The target is the gammaproteobacterial UPF0102 protein DDW89_05570: MSGSGAQAEDIALEHLLGRGLQLITRNYRCRGGEIDLIMSDKQILVFIEVRHRTRTDFGTPEATVSHSKRRRLVLAARTYLYTHLMYAARPMRFDVLAIQGPLLERRIRWVQNAFASDE

The starting binder is a nanobody, numbered sequentially along its chain: EVQLVESGGGTVQPGGSLRLSCEVSGTKLINIISGWDRQAPGKQRELVATIFNDGYTFYADSVKGRFAISRDKDKNTVYLEMNNLKPEDTAVYYCDVHLGDRTSLPFVHSWGQGTQVTVSS

Co-folded model of the target and the binder:
């Protein structure tokens, strides 16, 4: 495990568990892509990208995901659905969990439906 | 006894074209997810393109717009059309398949022996 990246994912997971989501798996890796957290929000399968910036500027935590990263996330999510048939019929969405600042004084922004699978 | 036969590699000048083929035999299972990876000497293996049974395709940024992946369900064959080839495309290309039935497990994951593509002036 690589230090602060793993800590940021732990913070994101704790936050989302506190919001009522349930963990399915973390650090899913497949050919060509990876997903930080896969969780359920009632019936909805939620694919989550965790972003952490250590800068202490005054803005809202940045949740923007590049076009290239979105494409990789969609590929990974589709691979997951094709290889885990119990989830294949569930509605799904992509969320971003953005964390800014030092991990002990972080600010968190949770963006639901941050992008669509067809973008 | 699943067999994967890759073909279509070769040597070509920059700007040239090649068509790679990957024929899957020895099974009645269907290609669910198919693709091509490549590995150049001294580099990590990288994904080039993927095609899903429903027609969804993905391409690495380095080949998008130049390469096209397709499949022939009747021949159980996956193709990679490579156009406007560059020296950076020089590598061994590997076919990668997931075979199965979308309604049952387990899936069979297999890849081929590779075919050499060389782009040189």
């Amino acid at each position: 495990m690589s230090g602060s990246g793993a800590q940021a994912e732990d913070i994101a997971l704790e936050h989302l568990l506190g919001r009522g989501l349930q963990l399915i798996t973390r650090n899913y890796r497949c050919r060509g892509g990876e997903i930080d957290l896969i969780m359920s929000d009632k019936q909805i399968l939620v694919f989550i990208e965790v972003r952490h910036r250590t800068r202490t500027d005054f803005g809202t935590p940045e949740a923007t995901v590049s076009h290239s990263k979105r494409r990789r996330l969609v590929l990974a999510a589709r691979t997951y659905l094709y290889t885990h048939l119990m989830y294949a019929a569930r509605p799904m969405r992509f969320d971003v969990l953005a964390i800014q600042g030092p991990l002990l004084e972080r600010r968190i922004r949770w963006v639901q439906n941050a992008f669509a699978s067809d973008e | 006894e699943v067999q994967l036969v890759e073909s279509g590699g070769g040597t070509v000048q920059p700007g040239g074209s090649l068509r790679l083929s990957c024929e899957v035999s020895g099974t009645k299972l269907i290609n669910i997810i198919s693709g091509w990876d490549r590995q150049a000497p001294g580099k990590q293996r990288e994904l080039v393109a993927t095609i899903f049974n429903d027609g969804y395709t993905f391409y690495a940024d380095s080949v998008k717009g130049r390469f096209a992946i397709s499949r022939d369900k009747d021949k159980n064959t996956v193709y990679l059309e490579m156009n406007n080839l560059k020296p950076e495309d020089t590598a061994v290309y590997y076919c990668d398949v997931h075979l199965g039935d979308r309604t049952s497990l387990p899936f069979v994951h297999s890849w081929g022996q590779g075919t050499q593509v060389t782009v040189s002036s």

The site is a largely helical stretch of the target from H67 to L85, together with R31 and G32 on a loop. It mixes arginines with nonpolar and aromatic side chains. At the start, T50, F52 and F58 of the binder's CDR2 loop all rest against target L75.

All structures and binding changes here are a computational model's estimates, not measurements. Each candidate is made from, and compared with, the best design so far, called the parent. Residues belong to the binder unless marked as the target's.

Candidate 1 is I32→L + F52→L + D54→N. Of the old residues, only F52 has a steady partner, target L75. Predicted binding is much weaker, and the model cannot place the binder with confidence. Shrinking F52 may undermine an already small interface, though the other swaps could contribute.

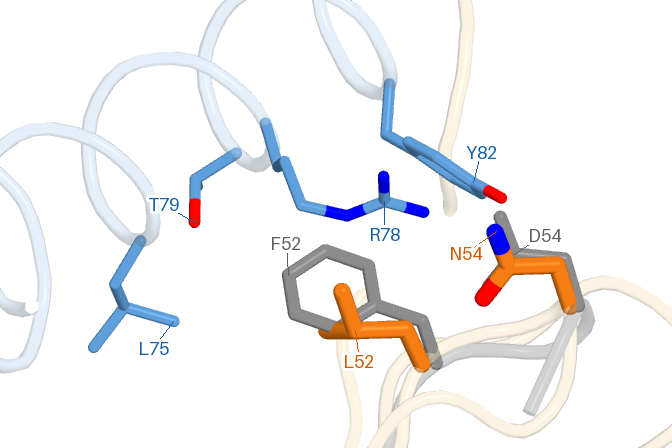
F52→L and D54→N are overlaid on the parent's pose near target L75, R78, T79 and Y82, with old side chains gray, new ones orange and target residues blue. These views use one predicted model apiece and draw its polar contacts as dashes; the text counts only contacts that most of the models share.

Candidate 2 is I33→Y + Y56→W + G100→R + P106→K. Y56 grazes target R71, while the others have no lasting contact. This candidate is predicted to bind more tightly and becomes the parent. In a shifted pose, W56 lies across target R71, V74, L75 and R78, Y33 meets target T79, and R100 brushes target L85. Hydrogen bonds form from N53 to target Y82 and from the T57 backbone to target R71. Tryptophan's broad ring plausibly suits a patch of nonpolar groups and arginine stems, but its share of the gain is not isolated.

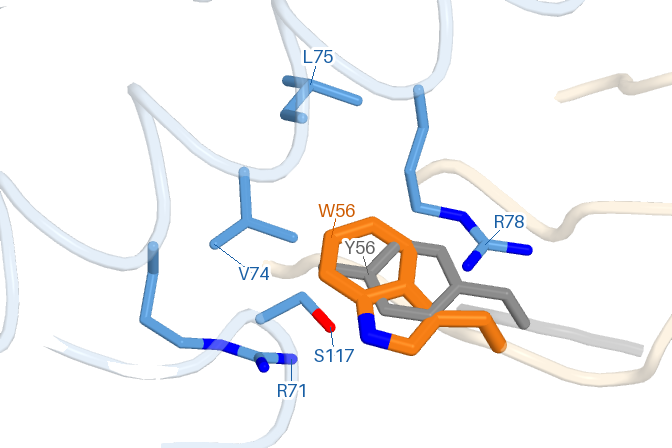
Y56→W is shown with target R71, V74, L75 and R78.

Candidate 3 is T50→Q + D54→L + F107→T. In the parent, T50 touches target L75, D54 forms a salt bridge with target R78, and F107 leans on target T83. The candidate is predicted to bind far more weakly, with no reliable pose. Leucine cannot keep the salt bridge, which is one likely cost.

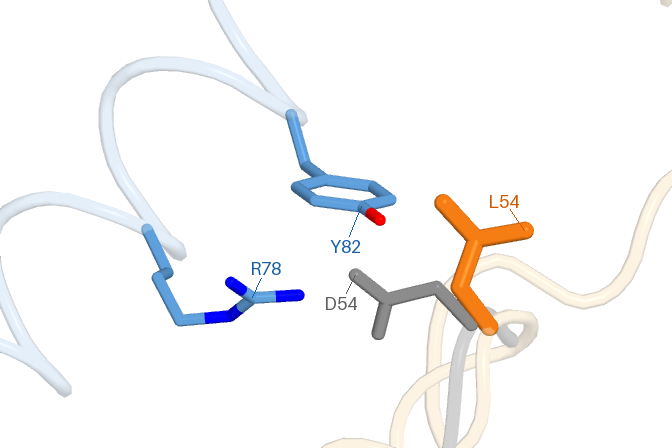
D54→L is overlaid on the parent's pose beside target R78 and Y82.

Candidate 4 is Y33→S + F52→Q + T57→V + R100→D. F52 sits among target L75, R78, T79 and Y82, while Y33, T57 and R100 reach target T79, R71 and L85, respectively. Much weaker binding is predicted. The binder shifts, with S33 hydrogen-bonding to target R78 and Q52 to the backbone of target R71, while V57 loses contact. The new polar bonds apparently cannot replace the aromatic packing.

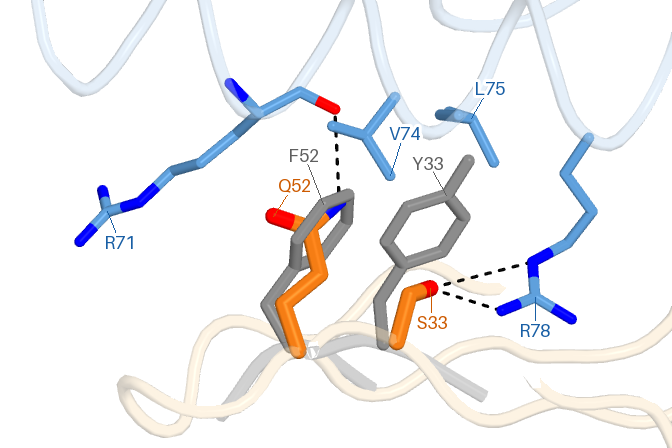
F52→Q and Y33→S appear near target R71, V74 and R78, with the parent overlaid on the new pose.

Candidate 5 is I32→V + F52→M + L105→Y + F107→M. Besides the F52 cluster, this alters the contacts of I32, L105 and F107 with target Y82, L85 and T83. It is predicted to bind much more weakly. The binder docks differently, with M52 on target R71 and V74, and M107 on target M92 and F94. Flexible methionines may hold the original site less well than rigid rings.

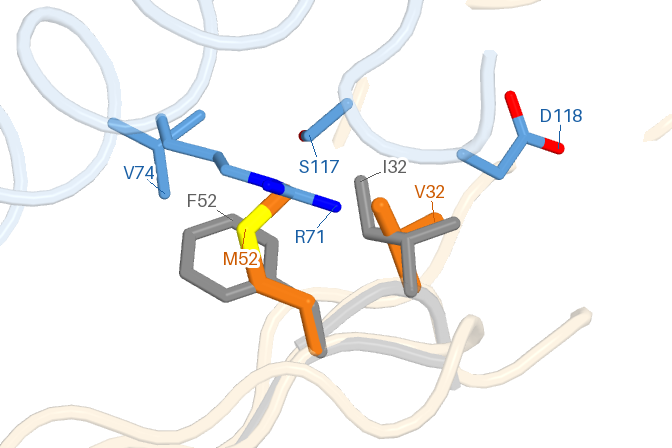
F52→M and I32→V appear with target R71 and V74, with the parent overlaid on the new pose.

Candidate 6 is S34→M + H98→L + H109→E, all at positions without a steady target contact. Tighter binding is predicted, and all three swaps carry forward. L98 lightly touches target T79 and T83, and E109 just reaches target R31. That arginine also gains packing from Y33 and hydrogen bonds from the W36 and A49 backbones, although N53 loses its bond to target Y82. The benefit may be largely indirect, through better seating of the target's loop.

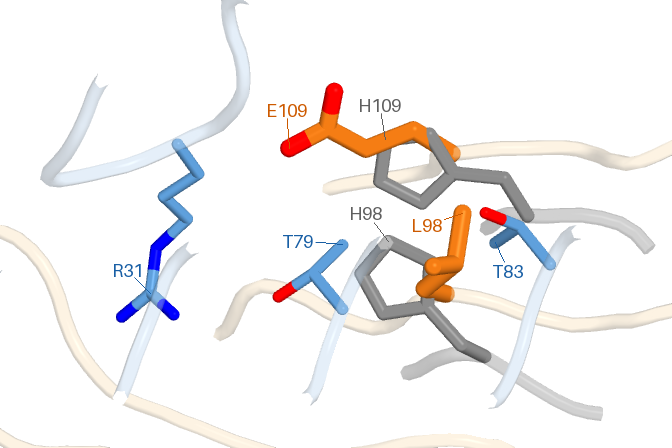
H98→L and H109→E are shown with target R31, T79 and T83.

Candidate 7 is Y33→N + F58→Y + E109→H. Y33 and, faintly, E109 touch target R31, while F58 covers target R71, R72 and L75. The model predicts far weaker binding. In a different pose, N33 hydrogen-bonds to target R78, Y58 meets target G32 and L75, and H109 meets target L81. Removing both a ring and a negative charge from around target R31 is a plausible cause.

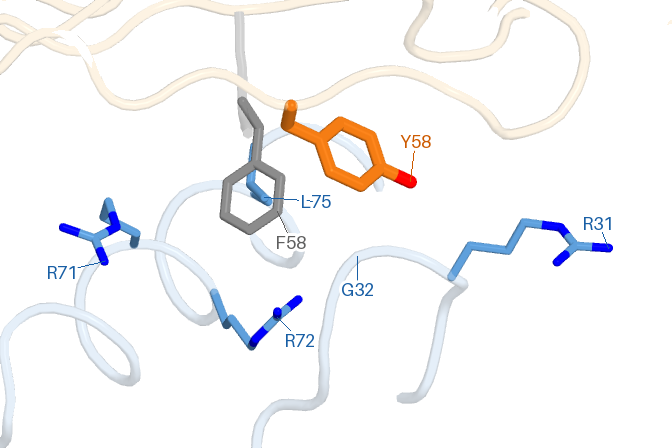
F58→Y is shown with target R31, G32, R71, R72 and L75.

Candidate 8 is N31→I + D101→N + V108→L, where none of the old residues holds a target contact. Predicted binding is essentially unchanged, and the parent stays. The new side chains also remain clear of the target, which probably explains the tolerance.

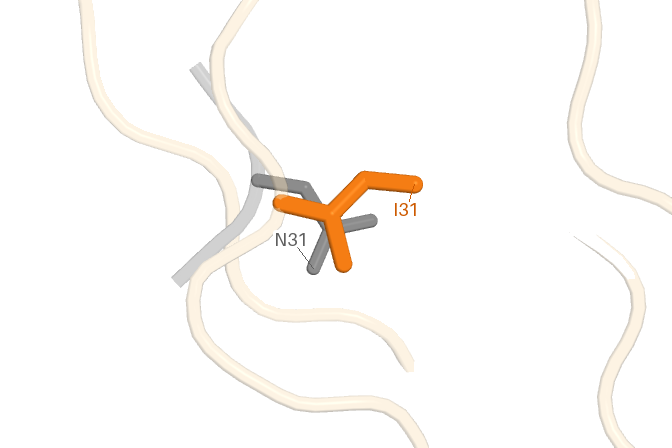
N31→I is shown with no target residue close enough to draw.

Candidate 9 is F58→D + L99→Y + R102→L + E109→Q. F58 lies against target R71, R72 and L75, E109 grazes target R31, and the other two have no partner. It is predicted to bind more weakly. The pose changes, leaving D58 with only target L75 and moving Q109 to target R78 and L81. Despite the neighbouring arginines, position 58 seems to need surface area more than negative charge.

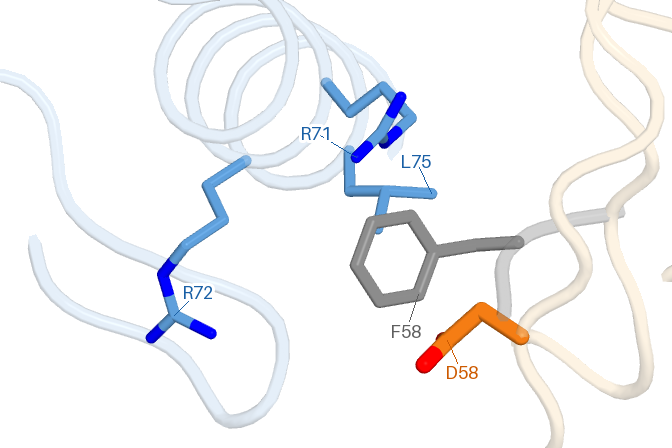
F58→D is shown with target R71, R72 and L75.

Candidate 10 is Y33→L + W56→Y + F58→Y + L99→Y. Y33 rests on target R31, W56 on target V74, L75 and R78, and F58 on target R71, R72 and L75. Weaker binding is predicted. Y58 keeps those partners, but Y56 retains only target R78, and L33 merely skims target R31 and T79. Reduced coverage at positions 33 and 56 is the likeliest explanation.

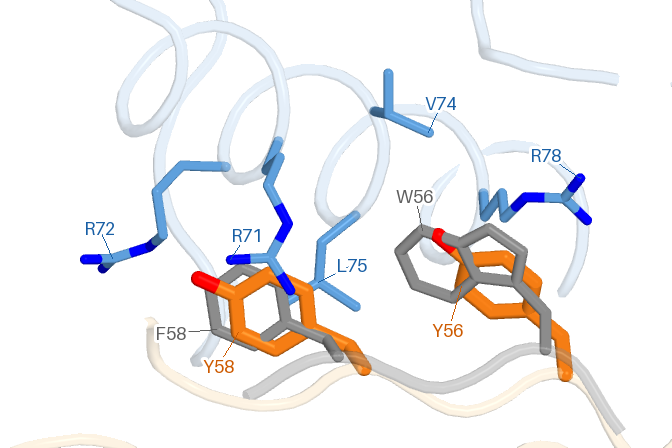
F58→Y and W56→Y are shown with target R71, R72, V74, L75 and R78.

Candidate 11 is I32→F + Y33→D + F107→Y, replacing residues that lie against target Y82, R31 and T83, respectively. It is predicted to bind far more weakly, and no dependable pose emerges. Crowding at position 32 or 107 and loss of the ring at 33 are possible causes, but there are no contacts to decide among them.

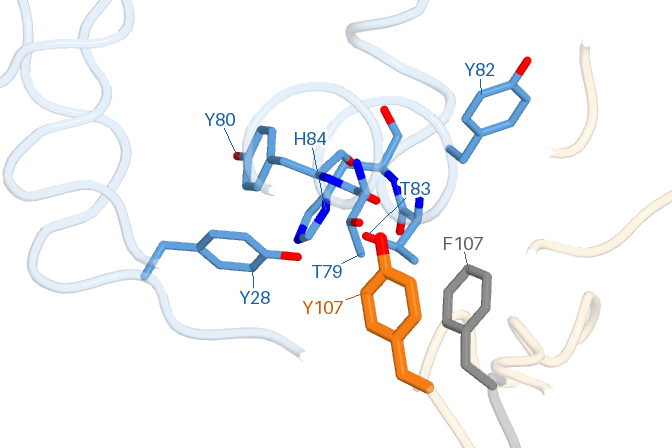
F107→Y is overlaid on the parent's pose near target Y82, T83 and H84.

Candidate 12 is D54→W + W56→Y + F58→Y. D54 pairs with target R78 and hydrogen-bonds to target Y82, while the two rings flank target L75. Predicted binding weakens sharply. The binder relocates, putting W54 on target M92, R93 and F94, Y56 around target F115, and Y58 on target R70, R71 and V74. Trading a small acid for a bulky ring probably helps dislodge CDR2.

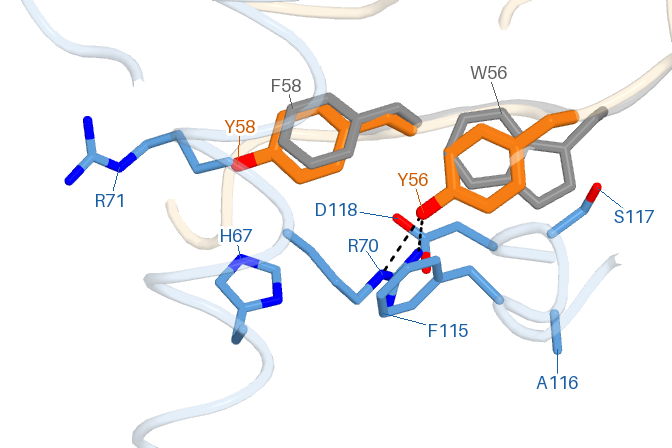
W56→Y and F58→Y appear near target R70, R71 and F115, with the parent overlaid on the new pose.

Candidate 13 is G35→I + D54→S + F58→L + F107→W. G35 grazes target R31, D54 bonds to target R78 and Y82, F58 covers target R71, R72 and L75, and F107 meets target T83. The candidate is predicted to bind much more weakly and cannot be placed confidently. The lost salt bridge may matter, as may added bulk where glycine left room.

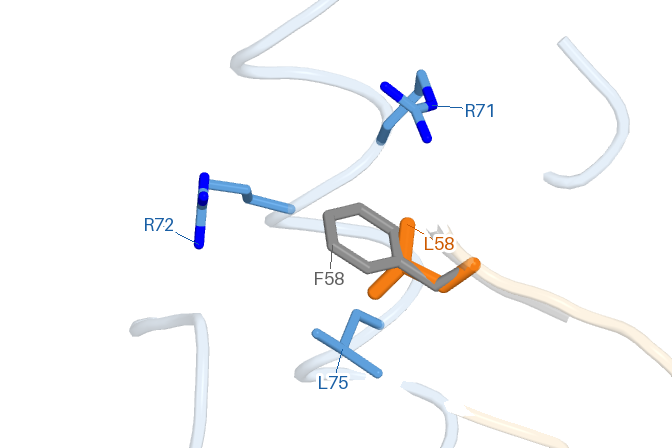
F58→L is overlaid on the parent's pose beside target R71, R72 and L75.

Candidate 14 is I32→L + F52→W + D54→F. All three old residues touch target Y82, and F52 and D54 also engage target R78. Far weaker binding is predicted, with no settled pose. Two larger rings may overfill this part of the interface while depriving the arginine of its acidic partner.

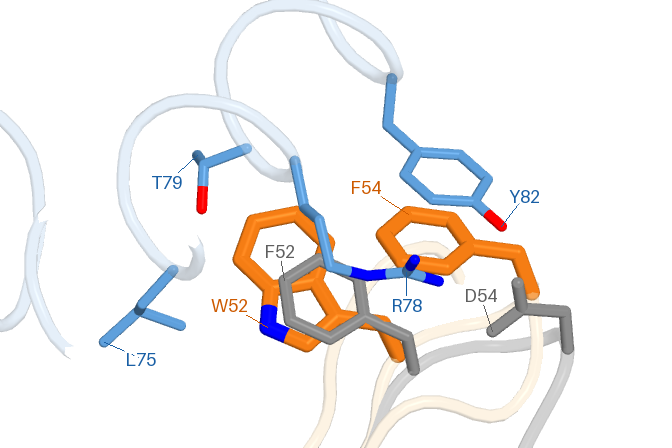
F52→W and D54→F are overlaid on the parent's pose near target L75, R78, T79 and Y82.

Candidate 15 is F52→V + D96→F + E109→I. F52 nestles among target L75, R78, T79 and Y82, while D96 forms a salt bridge with target R31 and E109 brushes it. This candidate is predicted to bind much more weakly. It docks another way, with V52 on target R71 and both F96 and I109 on target R78. The swaps likely loosen the hold on helix and loop at once.

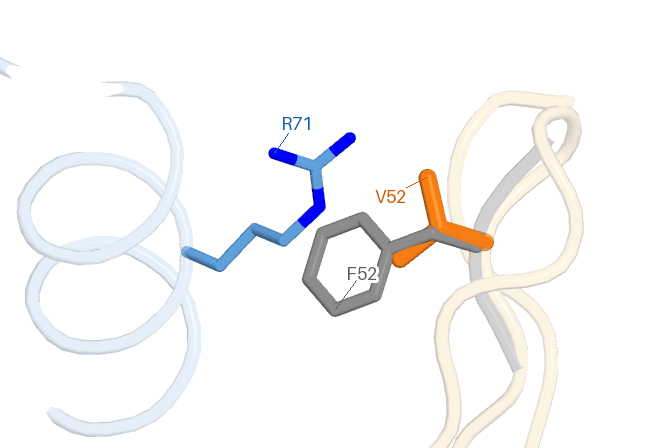
F52→V appears beside target R71, with the parent overlaid on the new pose.

Candidate 16 is F52→L + F58→D + Y59→F. Both phenylalanines press on target L75 and its neighbours, whereas Y59 has no steady contact. Predicted binding is far weaker, and the pose is uncertain. Removing two rings from the helix face probably costs too much packing.

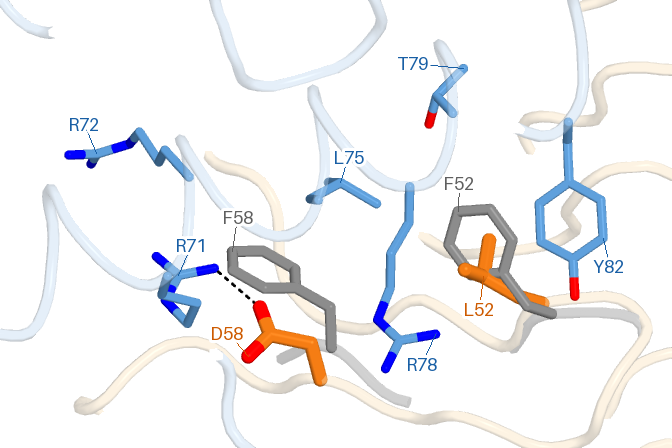
F52→L and F58→D are shown with target R71, R72, L75, R78, T79 and Y82.

Candidate 17 is I30→S + N53→K + L99→Y, at positions with no lasting target contact in the parent. It is predicted to bind more tightly and takes over as parent. K53 lies against target Y82, and E109 now forms a salt bridge with target R31, while S30 and Y99 stay out of contact. Lysine's long, positively tipped chain suits an aromatic face, though the other swaps may help indirectly.

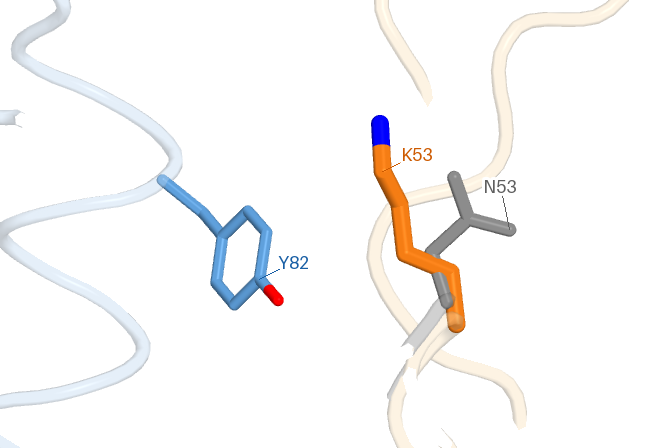
N53→K is shown with target Y82.

Candidate 18 is Y33→F + T50→H + F107→W. Y33 rests on target R31, T50 hydrogen-bonds to it, and F107 touches target T83. Much weaker binding is predicted. W107 adds a hydrogen bond to the backbone of target T83, but F33 leaves target R31, H50 scarcely reaches it, and the W36 and A49 backbones release it. Disruption around this arginine seems to outweigh the new bond.

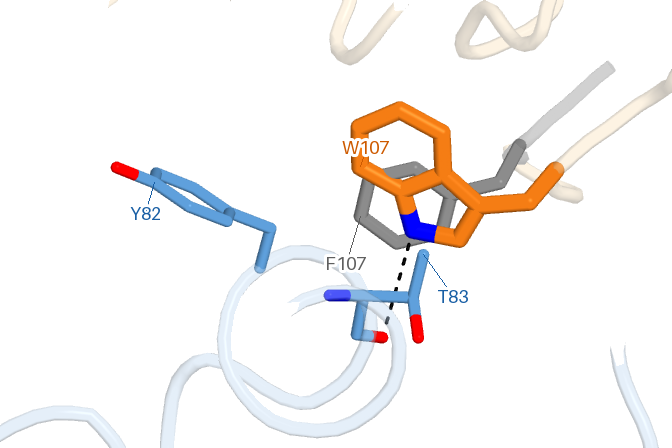
F107→W is shown with target Y82 and T83.

Candidate 19 is Y33→M + F52→Y + L98→M + F107→M. Y33 contacts target R31, F52 spans target L75, R78, T79 and Y82, and L98 and F107 lie by target T83. It is predicted to bind far more weakly. Y52 keeps most of the packing and hydrogen-bonds to target T79, but M33 leaves target R31. Target R71 exchanges W56 and T57 for Y59 and D61. Losing the Y33 ring may contribute, though the contacts do not clearly explain so large a drop.

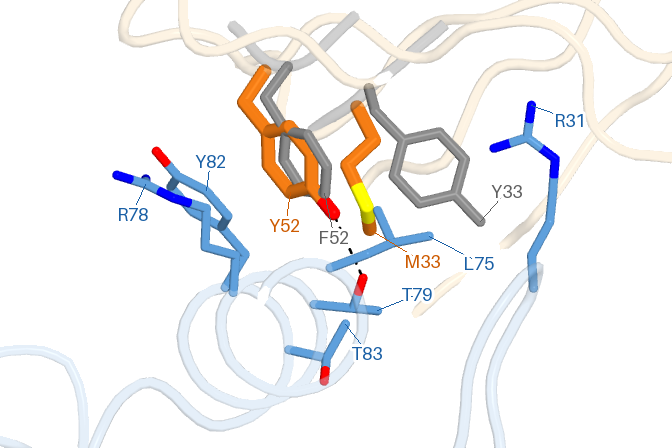
F52→Y and Y33→M are shown with target R31, L75, R78, T79 and Y82.

The best design is candidate 17, which is predicted to bind far more tightly than the start and has a confidently modelled interface. It carries I30→S + I33→Y + S34→M + N53→K + Y56→W + H98→L + L99→Y + G100→R + P106→K + H109→E.

Its sequence is: EVQLVESGGGTVQPGGSLRLSCEVSGTKLSNIYMGWDRQAPGKQRELVATIFKDGWTFYADSVKGRFAISRDKDKNTVYLEMNNLKPEDTAVYYCDVLYRDRTSLKFVESWGQGTQVTVSS

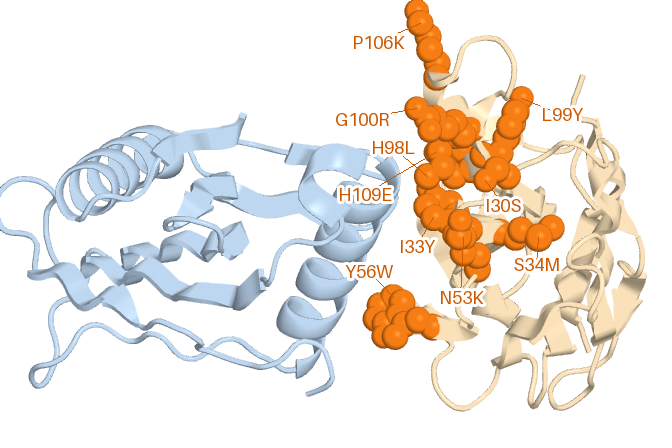
The final complex is shown with the target pale blue, the binder pale orange and the side chains that differ from the start as orange spheres.

The predictions favor a binder that grips two parts of this target. On the helix around target L75, they favor an aromatic face made of F52, W56 and F58, with a small acid at 54 to pair with target R78. At its edge, I32 and K53 lie on target Y82, and F107 covers target T83. At the loop, they favor a pocket for target R31 that combines the Y33 ring, the acids D37, D96 and E109, and hydrogen bonds from T50 and the W36 and A49 backbones.

The predictions disfavor removing the acid at 54, crowding that pocket, or replacing the rings at 33, 52, 56, 58 and 107, even with other aromatics. Because the swaps always come in groups, these preferences are inferences. The predicted gains come from keeping established contacts and changing positions that touch the target lightly or not at all.